# Interface substitutions in a minibinder against a helix-turn-helix regulator

An exposed leucine, set on a helix near an aspartate and an arginine, marks the site considered here on a helix-turn-helix transcriptional regulator from Verrucomicrobiales. All structures and binding effects described here are computed predictions, not measurements.

Target sequence, possibly one domain of the protein: MTAAQNIIGPKIKAIRRDKGLTQSDLAARCQLLGWDIGENGITKIETQIRCVVDAELLCLAQALHVFPQELLPDPSVMKKTLKQHYAKRDGS

Starting 82-residue minibinder: SERETVLRRLRYALRQLERNLRREARLEQQLAATGAHRRRREKQLRQTKDNIHMLAQMQREVMAAHGIPASRRFRRAAARIQ

The two are predicted to dock like this:
Amino acid sequence: MTAAQNIIGPKIKAIRRDKGLTQSDLAARCQLLGWDIGENGITKIETQIRCVVDAELLCLAQALHVFPQELLPDPSVMKKTLKQHYAKRDGS
Amino acid sequence: SERETVLRRLRYALRQLERNLRREARLEQQLAATGAHRRRREKQLRQTKDNIHMLAQMQREVMAAHGIPASRRFRRAAARIQ
């Protein structure tokens, strides 16, 4: 089982769907902002199998018209993710 | 090239704008017919209109920033915006 590659995907999906946007709509906005991500890339972020760098997070926030902190999950997710990341690294 | 990359982005965004214009027309037709889920369809219609305006505005901004004139296809789509 591979650990989640990002912690913002579920929030992105929820906000996108709440605003009535398809994944291809979001991809189009991101591309217009200078990031050539496609529909499949949005899917990979939302399902947490793709990493998201800080600049990509900012682009997503701008594309969705939300503040970046709205993409961040509850702090408990951060703690769990960090534990899983370092436990996997140490165990290898 | 940079120009080719920007034109590809504009073409992709234009396809989404055209899809949303078709979605708007379908939702308007569905609302004209009486039936269940009217409140949900009205919400979806408002959201679709917002997306149409946003995509068009973002494309105009990119065109202006790069000195790219609006294509004939874009002008046709934009003429349909309410």

That leucine, target L32, lies against binder A13 of helix 1 and M58, Q59 and V62 of helix 2. Each step makes substitutions in the working design, the best binder so far, and is compared with it.

## Step 1. R9A, Y12W, Q16L

According to the structural model, R9A, Y12W and Q16L together greatly decrease binding. In helix 1, alanine loses arginine's salt bridge to target D36 and hydrogen bonds to the Q31 and G34 backbone. Tryptophan leaves target A27 and Q31 for S24, and leucine cannot hydrogen-bond to S24. New contacts from binder L10 and R19 apparently fail to compensate, and the starting design stays.

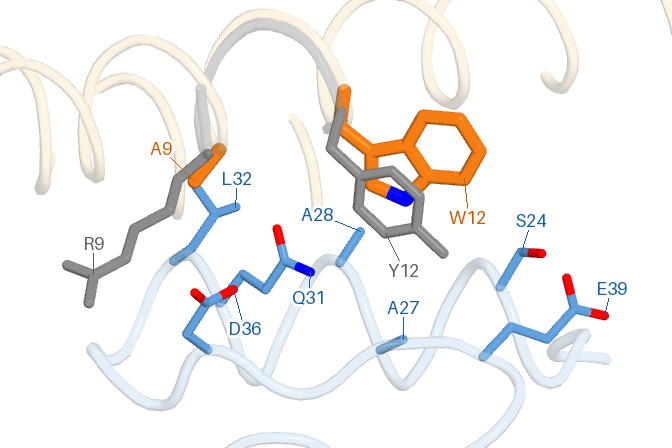
Y12W and R9A near target S24, Q31 and D36, with old side chains gray, new ones orange and target residues blue. In every panel, a dashed line is a polar contact in that particular model; some don't hold up in repeat predictions, and the text doesn't count them.

## Step 2. N51I, M54A, L55F

If N51I, M54A and L55F are made, the binder is predicted to bind about equally well. In helix 2, isoleucine keeps target L21 but loses hydrogen bonds to D25 and R29, while alanine gives up packing against R29 and H65. Phenylalanine settles onto target D25, A28, R29 and L32, which leucine only grazes, perhaps offsetting those losses. None is retained.

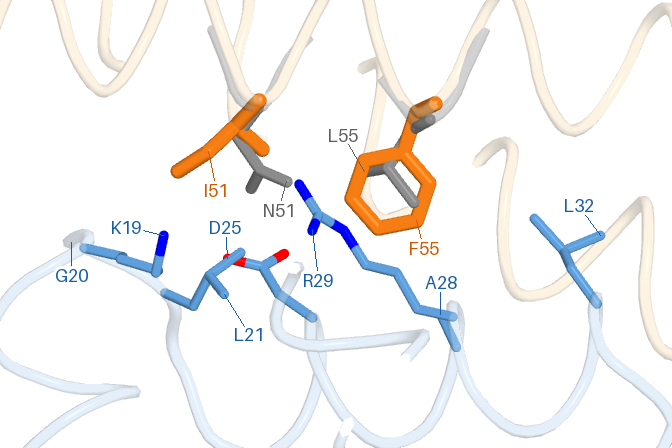
N51I and L55F near target L21, D25, R29 and L32.

## Step 3. R9H, A13R, M58A

For R9H, A13R and M58A, the model returns severely impaired binding. The variant has no reliable placement, so any explanation rests on the old contacts. Histidine probably cannot replace the salt bridge to target D36, arginine may crowd L32, and alanine is too short to span R29, L32 and L33. The working design is unchanged.

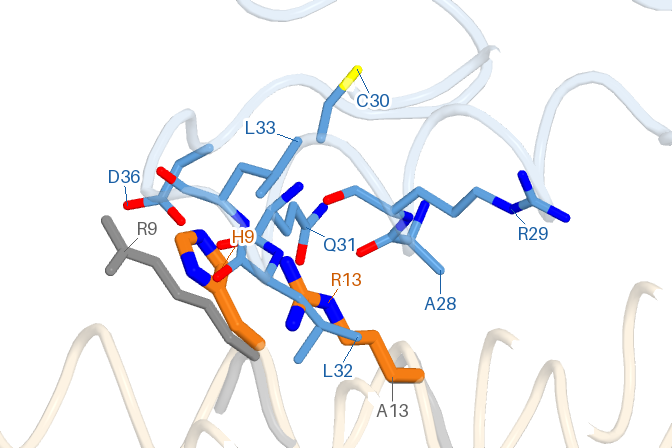
R9H and A13R, laid onto the earlier design's pose, near target Q31, L32 and D36.

## Step 4. Y12S, N51S, M58Y

Predicted binding strength for the Y12S, N51S and M58Y variant seems far lower than for the working design. Its bound arrangement is uncertain. The serines plausibly forfeit the ring's packing on target A27, A28 and Q31 and asparagine's reach to D25 and R29, while a rigid tyrosine may fit poorly where binder M58 lies. The set is discarded.

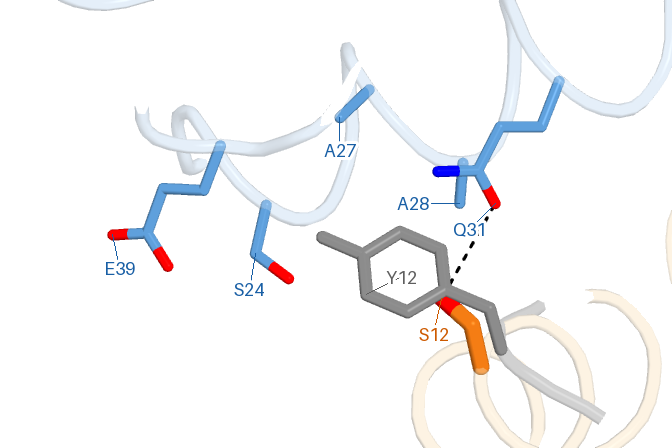
Y12S near target A27, A28 and Q31.

## Step 5. Y12T, A13R, L55M

The structural model indicates that Y12T, A13R and L55M sharply decrease binding. No dependable complex emerges. Threonine removes the ring covering target A27 and A28, and arginine again puts a bulky charge where alanine meets target L32. Either could matter more than replacing the loosely engaged binder L55. None carries forward.

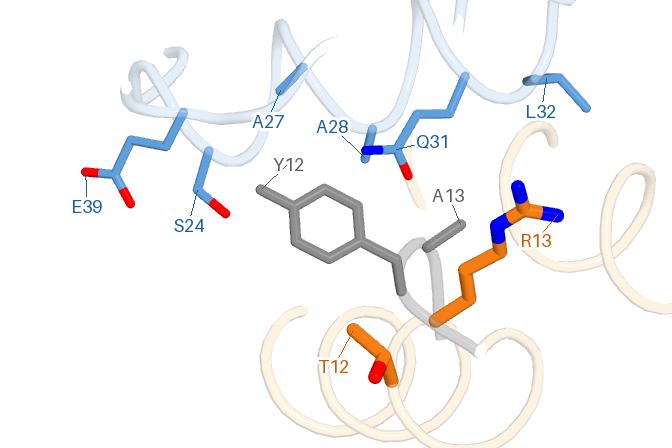
Y12T and A13R near target A27, A28, Q31 and L32.

## Step 6. R9E, L55D, M58I

With R9E, L55D and M58I, the binder is expected to bind much worse. The new contacts cannot be assigned with confidence. Glutamate may repel target D36, aspartate brings negative charge near target D25 and L32, and branched isoleucine lacks methionine's reach. The starting sequence remains the working design.

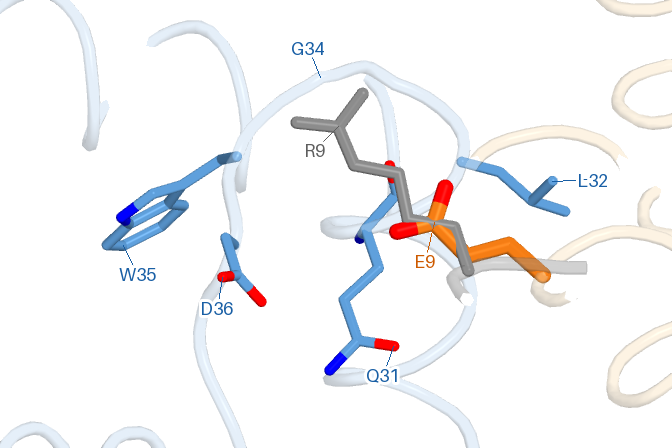
R9E near target Q31, G34 and D36.

## Step 7. Y12R, K43R, Q59R

Model output for Y12R, K43R and Q59R shows impaired binding. Binder R12 keeps target Q31 but leaves A27 and A28, R59 only brushes target L32, and R43 loses a marginal contact with target D18. Binder Q16 and N51 also rearrange their hydrogen bonds. Charged side chains seem poor covers for these nonpolar surfaces, and the set is dropped.

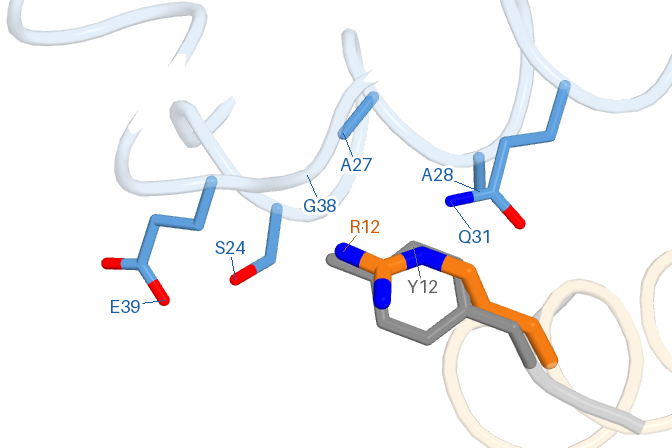
Y12R near target A27, A28 and Q31.

## Step 8. Q16K, M54E, Q59M

Computed binding strength for the Q16K, M54E and Q59M variant seems higher than for the working design. Lysine still rests on target S24 and A28, though without the S24 hydrogen bond. Glutamate preserves packing against target R29 and H65 and adds a hydrogen bond to H65, while methionine offers target L32 a more hydrophobic partner. Either helix 2 change could explain the gain, but neither is isolated. All three enter the working design.

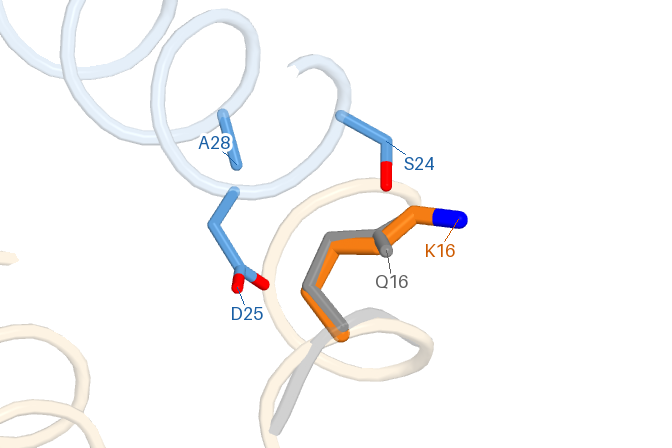
Q16K near target S24, D25 and A28.

## Step 9. Y12D, R19Y, L55I

According to the model, Y12D, R19Y and L55I strongly decrease binding. Aspartate retains only a glancing contact with target Q31. In the working design, R19 of helix 1 hydrogen-bonds to target T22 and S24 and pairs with D25, whereas tyrosine makes no lasting contact. Binder I55 gains packing on target L32 and binder K16 bridges to target D25, apparently too little in return. The set is not kept.

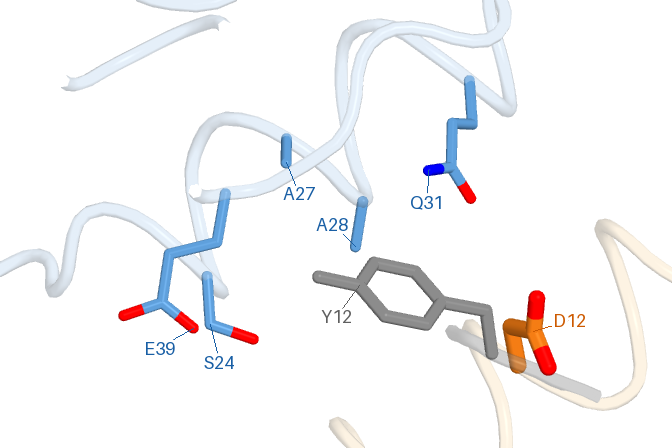
Y12D near target A27, A28 and Q31.

## Step 10. R9Q, K43Q, E54A

If R9Q, K43Q and E54A are made, the binder is predicted to bind worse. Binder Q9 hydrogen-bonds to target D36 but lacks arginine's salt bridge and backbone bonds. Alanine scarcely reaches target R29 and H65, and binder Q43 loses only a faint contact. Weakened polar interactions on both helices may contribute. The working design stands.

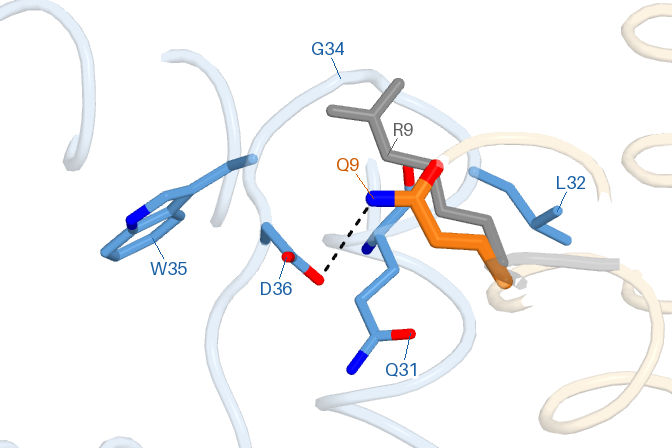
R9Q near target Q31, G34 and D36.

## Step 11. Y12F, A33T, D50Q

For Y12F, A33T and D50Q, the model reports improved binding. Phenylalanine covers target A27, A28 and Q31 as tyrosine does, suggesting that the hydroxyl is dispensable. Binder positions 33 and 50 make no stable target contact before or after. Elsewhere, binder E54 gains a salt bridge to target R29, K16 hydrogen-bonds to target S24, and N51 trades its bond to target R29 for one to the K19 backbone. The contacts do not reveal which substitution is responsible. All three are adopted.

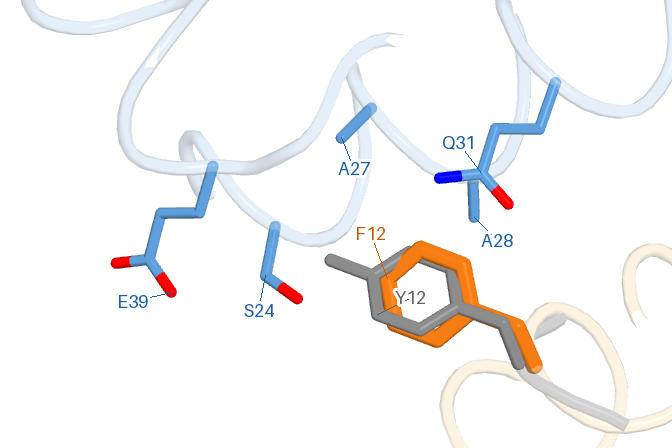
Y12F near target A27, A28 and Q31.

## Step 12. V6I, R23H, Q47E

Modelled binding strength with V6I, R23H and Q47E seems roughly level with the working design. Binder positions 6 and 23 stay out of steady contact. Glutamate in helix 2 still lies against target K19 but loses glutamine's hydrogen bond to the D18 backbone, which may therefore contribute little. The substitutions are not retained.

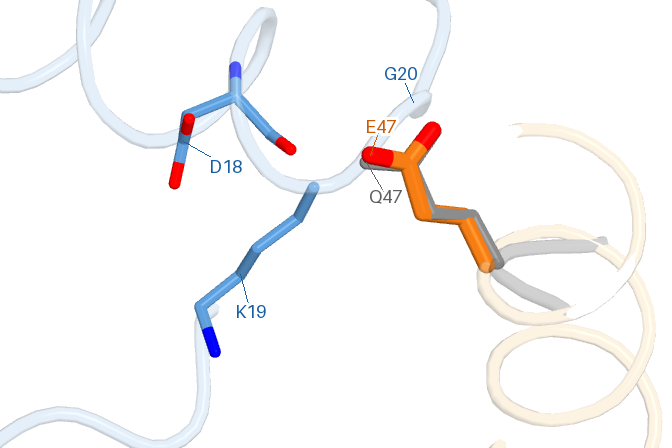
Q47E near target D18, K19 and G20.

## Step 13. L10W, E54Y, M58F

In the structural model, L10W, E54Y and M58F greatly decrease binding. Tryptophan, like leucine, only skims target L32. Tyrosine rests on target H65 but loses the hydrogen bond there and the interactions with R29. Phenylalanine keeps methionine's partners and adds target H65, while binder R9 loses its bond to the target Q31 backbone. Neighboring rings on helix 2 may disturb the fit. None is kept.

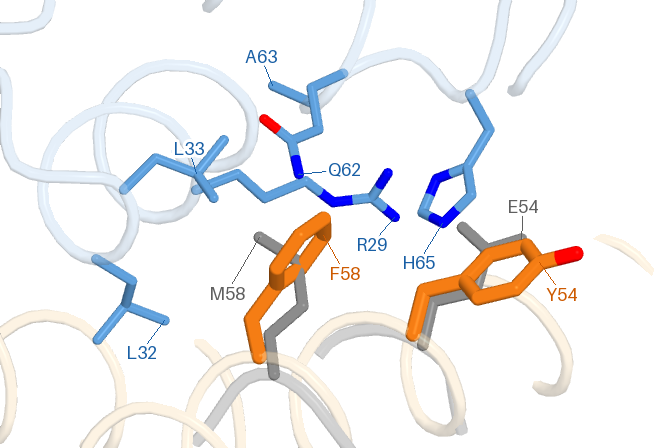
M58F and E54Y near target R29, L32, L33 and H65.

## Step 14. K16I, A79R, Q82N

Given K16I, A79R and Q82N, the binder is expected to bind about as well as before. Isoleucine maintains packing against target S24, D25 and A28 without the S24 hydrogen bond, so packing may suffice here. Binder positions 79, in helix 3, and 82, at the chain's end, have no persistent target contact. The working design keeps K16.

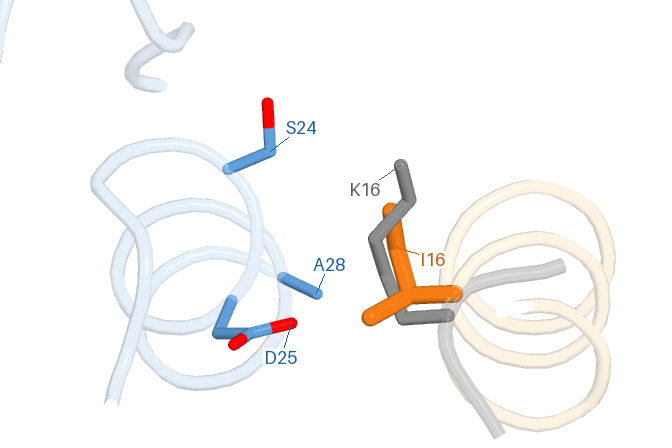
K16I near target S24, D25 and A28.

## Step 15. R19L, L55F, M59K

The prediction for R19L, L55F and M59K is heavily impaired binding. Leucine removes the salt bridge to target D25, and lysine largely withdraws from target L32. Phenylalanine gains packing on target D25, A28 and R29. Since L55F is tolerated in step 2, the other substitutions are likelier causes, although the background differs. The set is rejected.

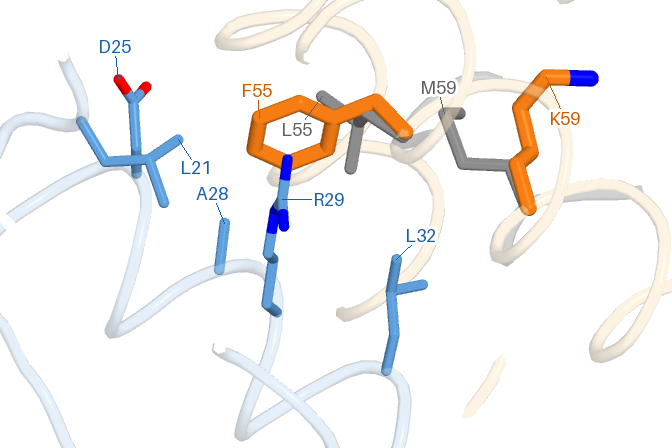
L55F and M59K near target D25, A28, R29 and L32.

## Step 16. L7K, K16M, E54F

Predicted binding strength for L7K, K16M and E54F seems about level with the working design. Binder position 7 remains disengaged, and methionine lies on target S24 and A28 without a hydrogen bond. Phenylalanine loses glutamate's polar bonds but keeps packing on target R29 and H65, while binder N51 regains its hydrogen bond to R29. These effects may balance, and nothing carries forward.

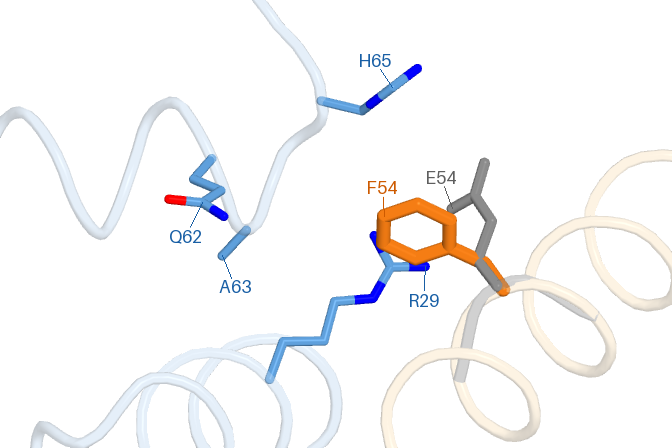
E54F near target R29 and H65.

## Step 17. L10H, F12M, R19Y

According to the structural model, L10H, F12M and R19Y decrease binding. Histidine remains marginal at target L32, methionine fails to hold the ring's place on target A27, A28 and Q31, and tyrosine loses the salt bridge to target D25. Binder R9 and N20 also lose hydrogen bonds, and new salt bridges from binder K16 and E54 appear insufficient. The working design is unchanged.

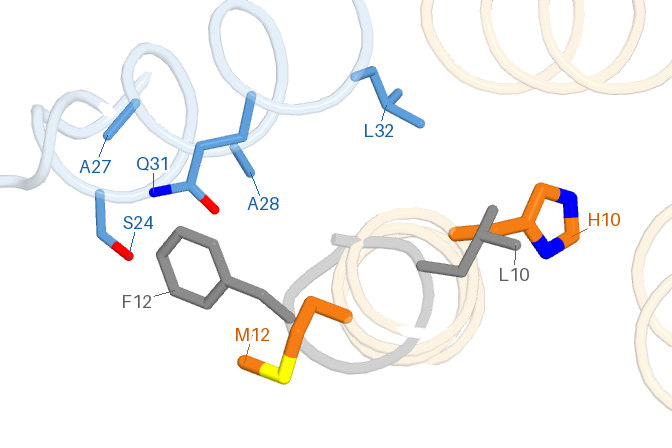
F12M and L10H near target A27, A28, Q31 and L32.

## The final design and what the target favors

The best design comes from step 11 and carries Y12F, Q16K, A33T, D50Q, M54E and Q59M. It is predicted to bind far better than the start, with a confidently modelled interface.

Final sequence: SERETVLRRLRFALRKLERNLRREARLEQQLATTGAHRRRREKQLRQTKQNIHELAQMMREVMAAHGIPASRRFRRAAARIQ

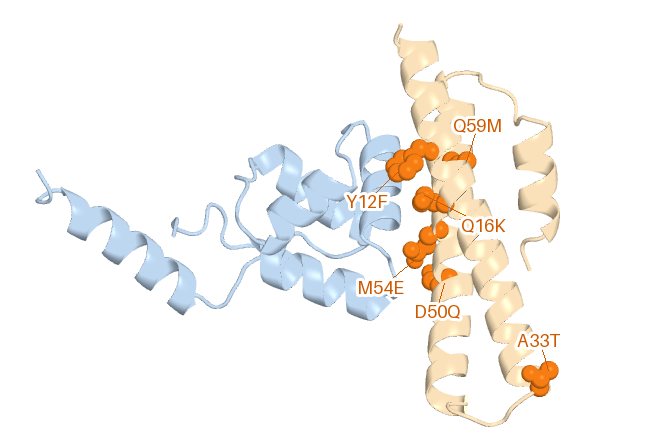
The final complex, with the target pale blue, the binder pale orange and side chains that differ from the start as orange spheres.

Because substitutions come in groups, preferences at single positions are inferences. On binder helix 1, the predictions favor arginine at 9, to engage target D36 and the nearby backbone, and phenylalanine or tyrosine at 12, to cover target A27, A28 and Q31. They also favor a small residue at 13 beside target L32 and arginine at 19 facing target D25. Position 16 accepts lysine, isoleucine or methionine, each of which reaches target S24 and A28.

On binder helix 2, the predictions favor methionines at 58 and 59, which join V62 around target L32. Position 54 suits glutamate against target R29 and H65, though phenylalanine is tolerated. They disfavor replacing binder R9, R19 or M58, putting small, charged or flexible residues or the larger tryptophan at 12, and placing charged side chains at 13 or 59 against the target's exposed leucine.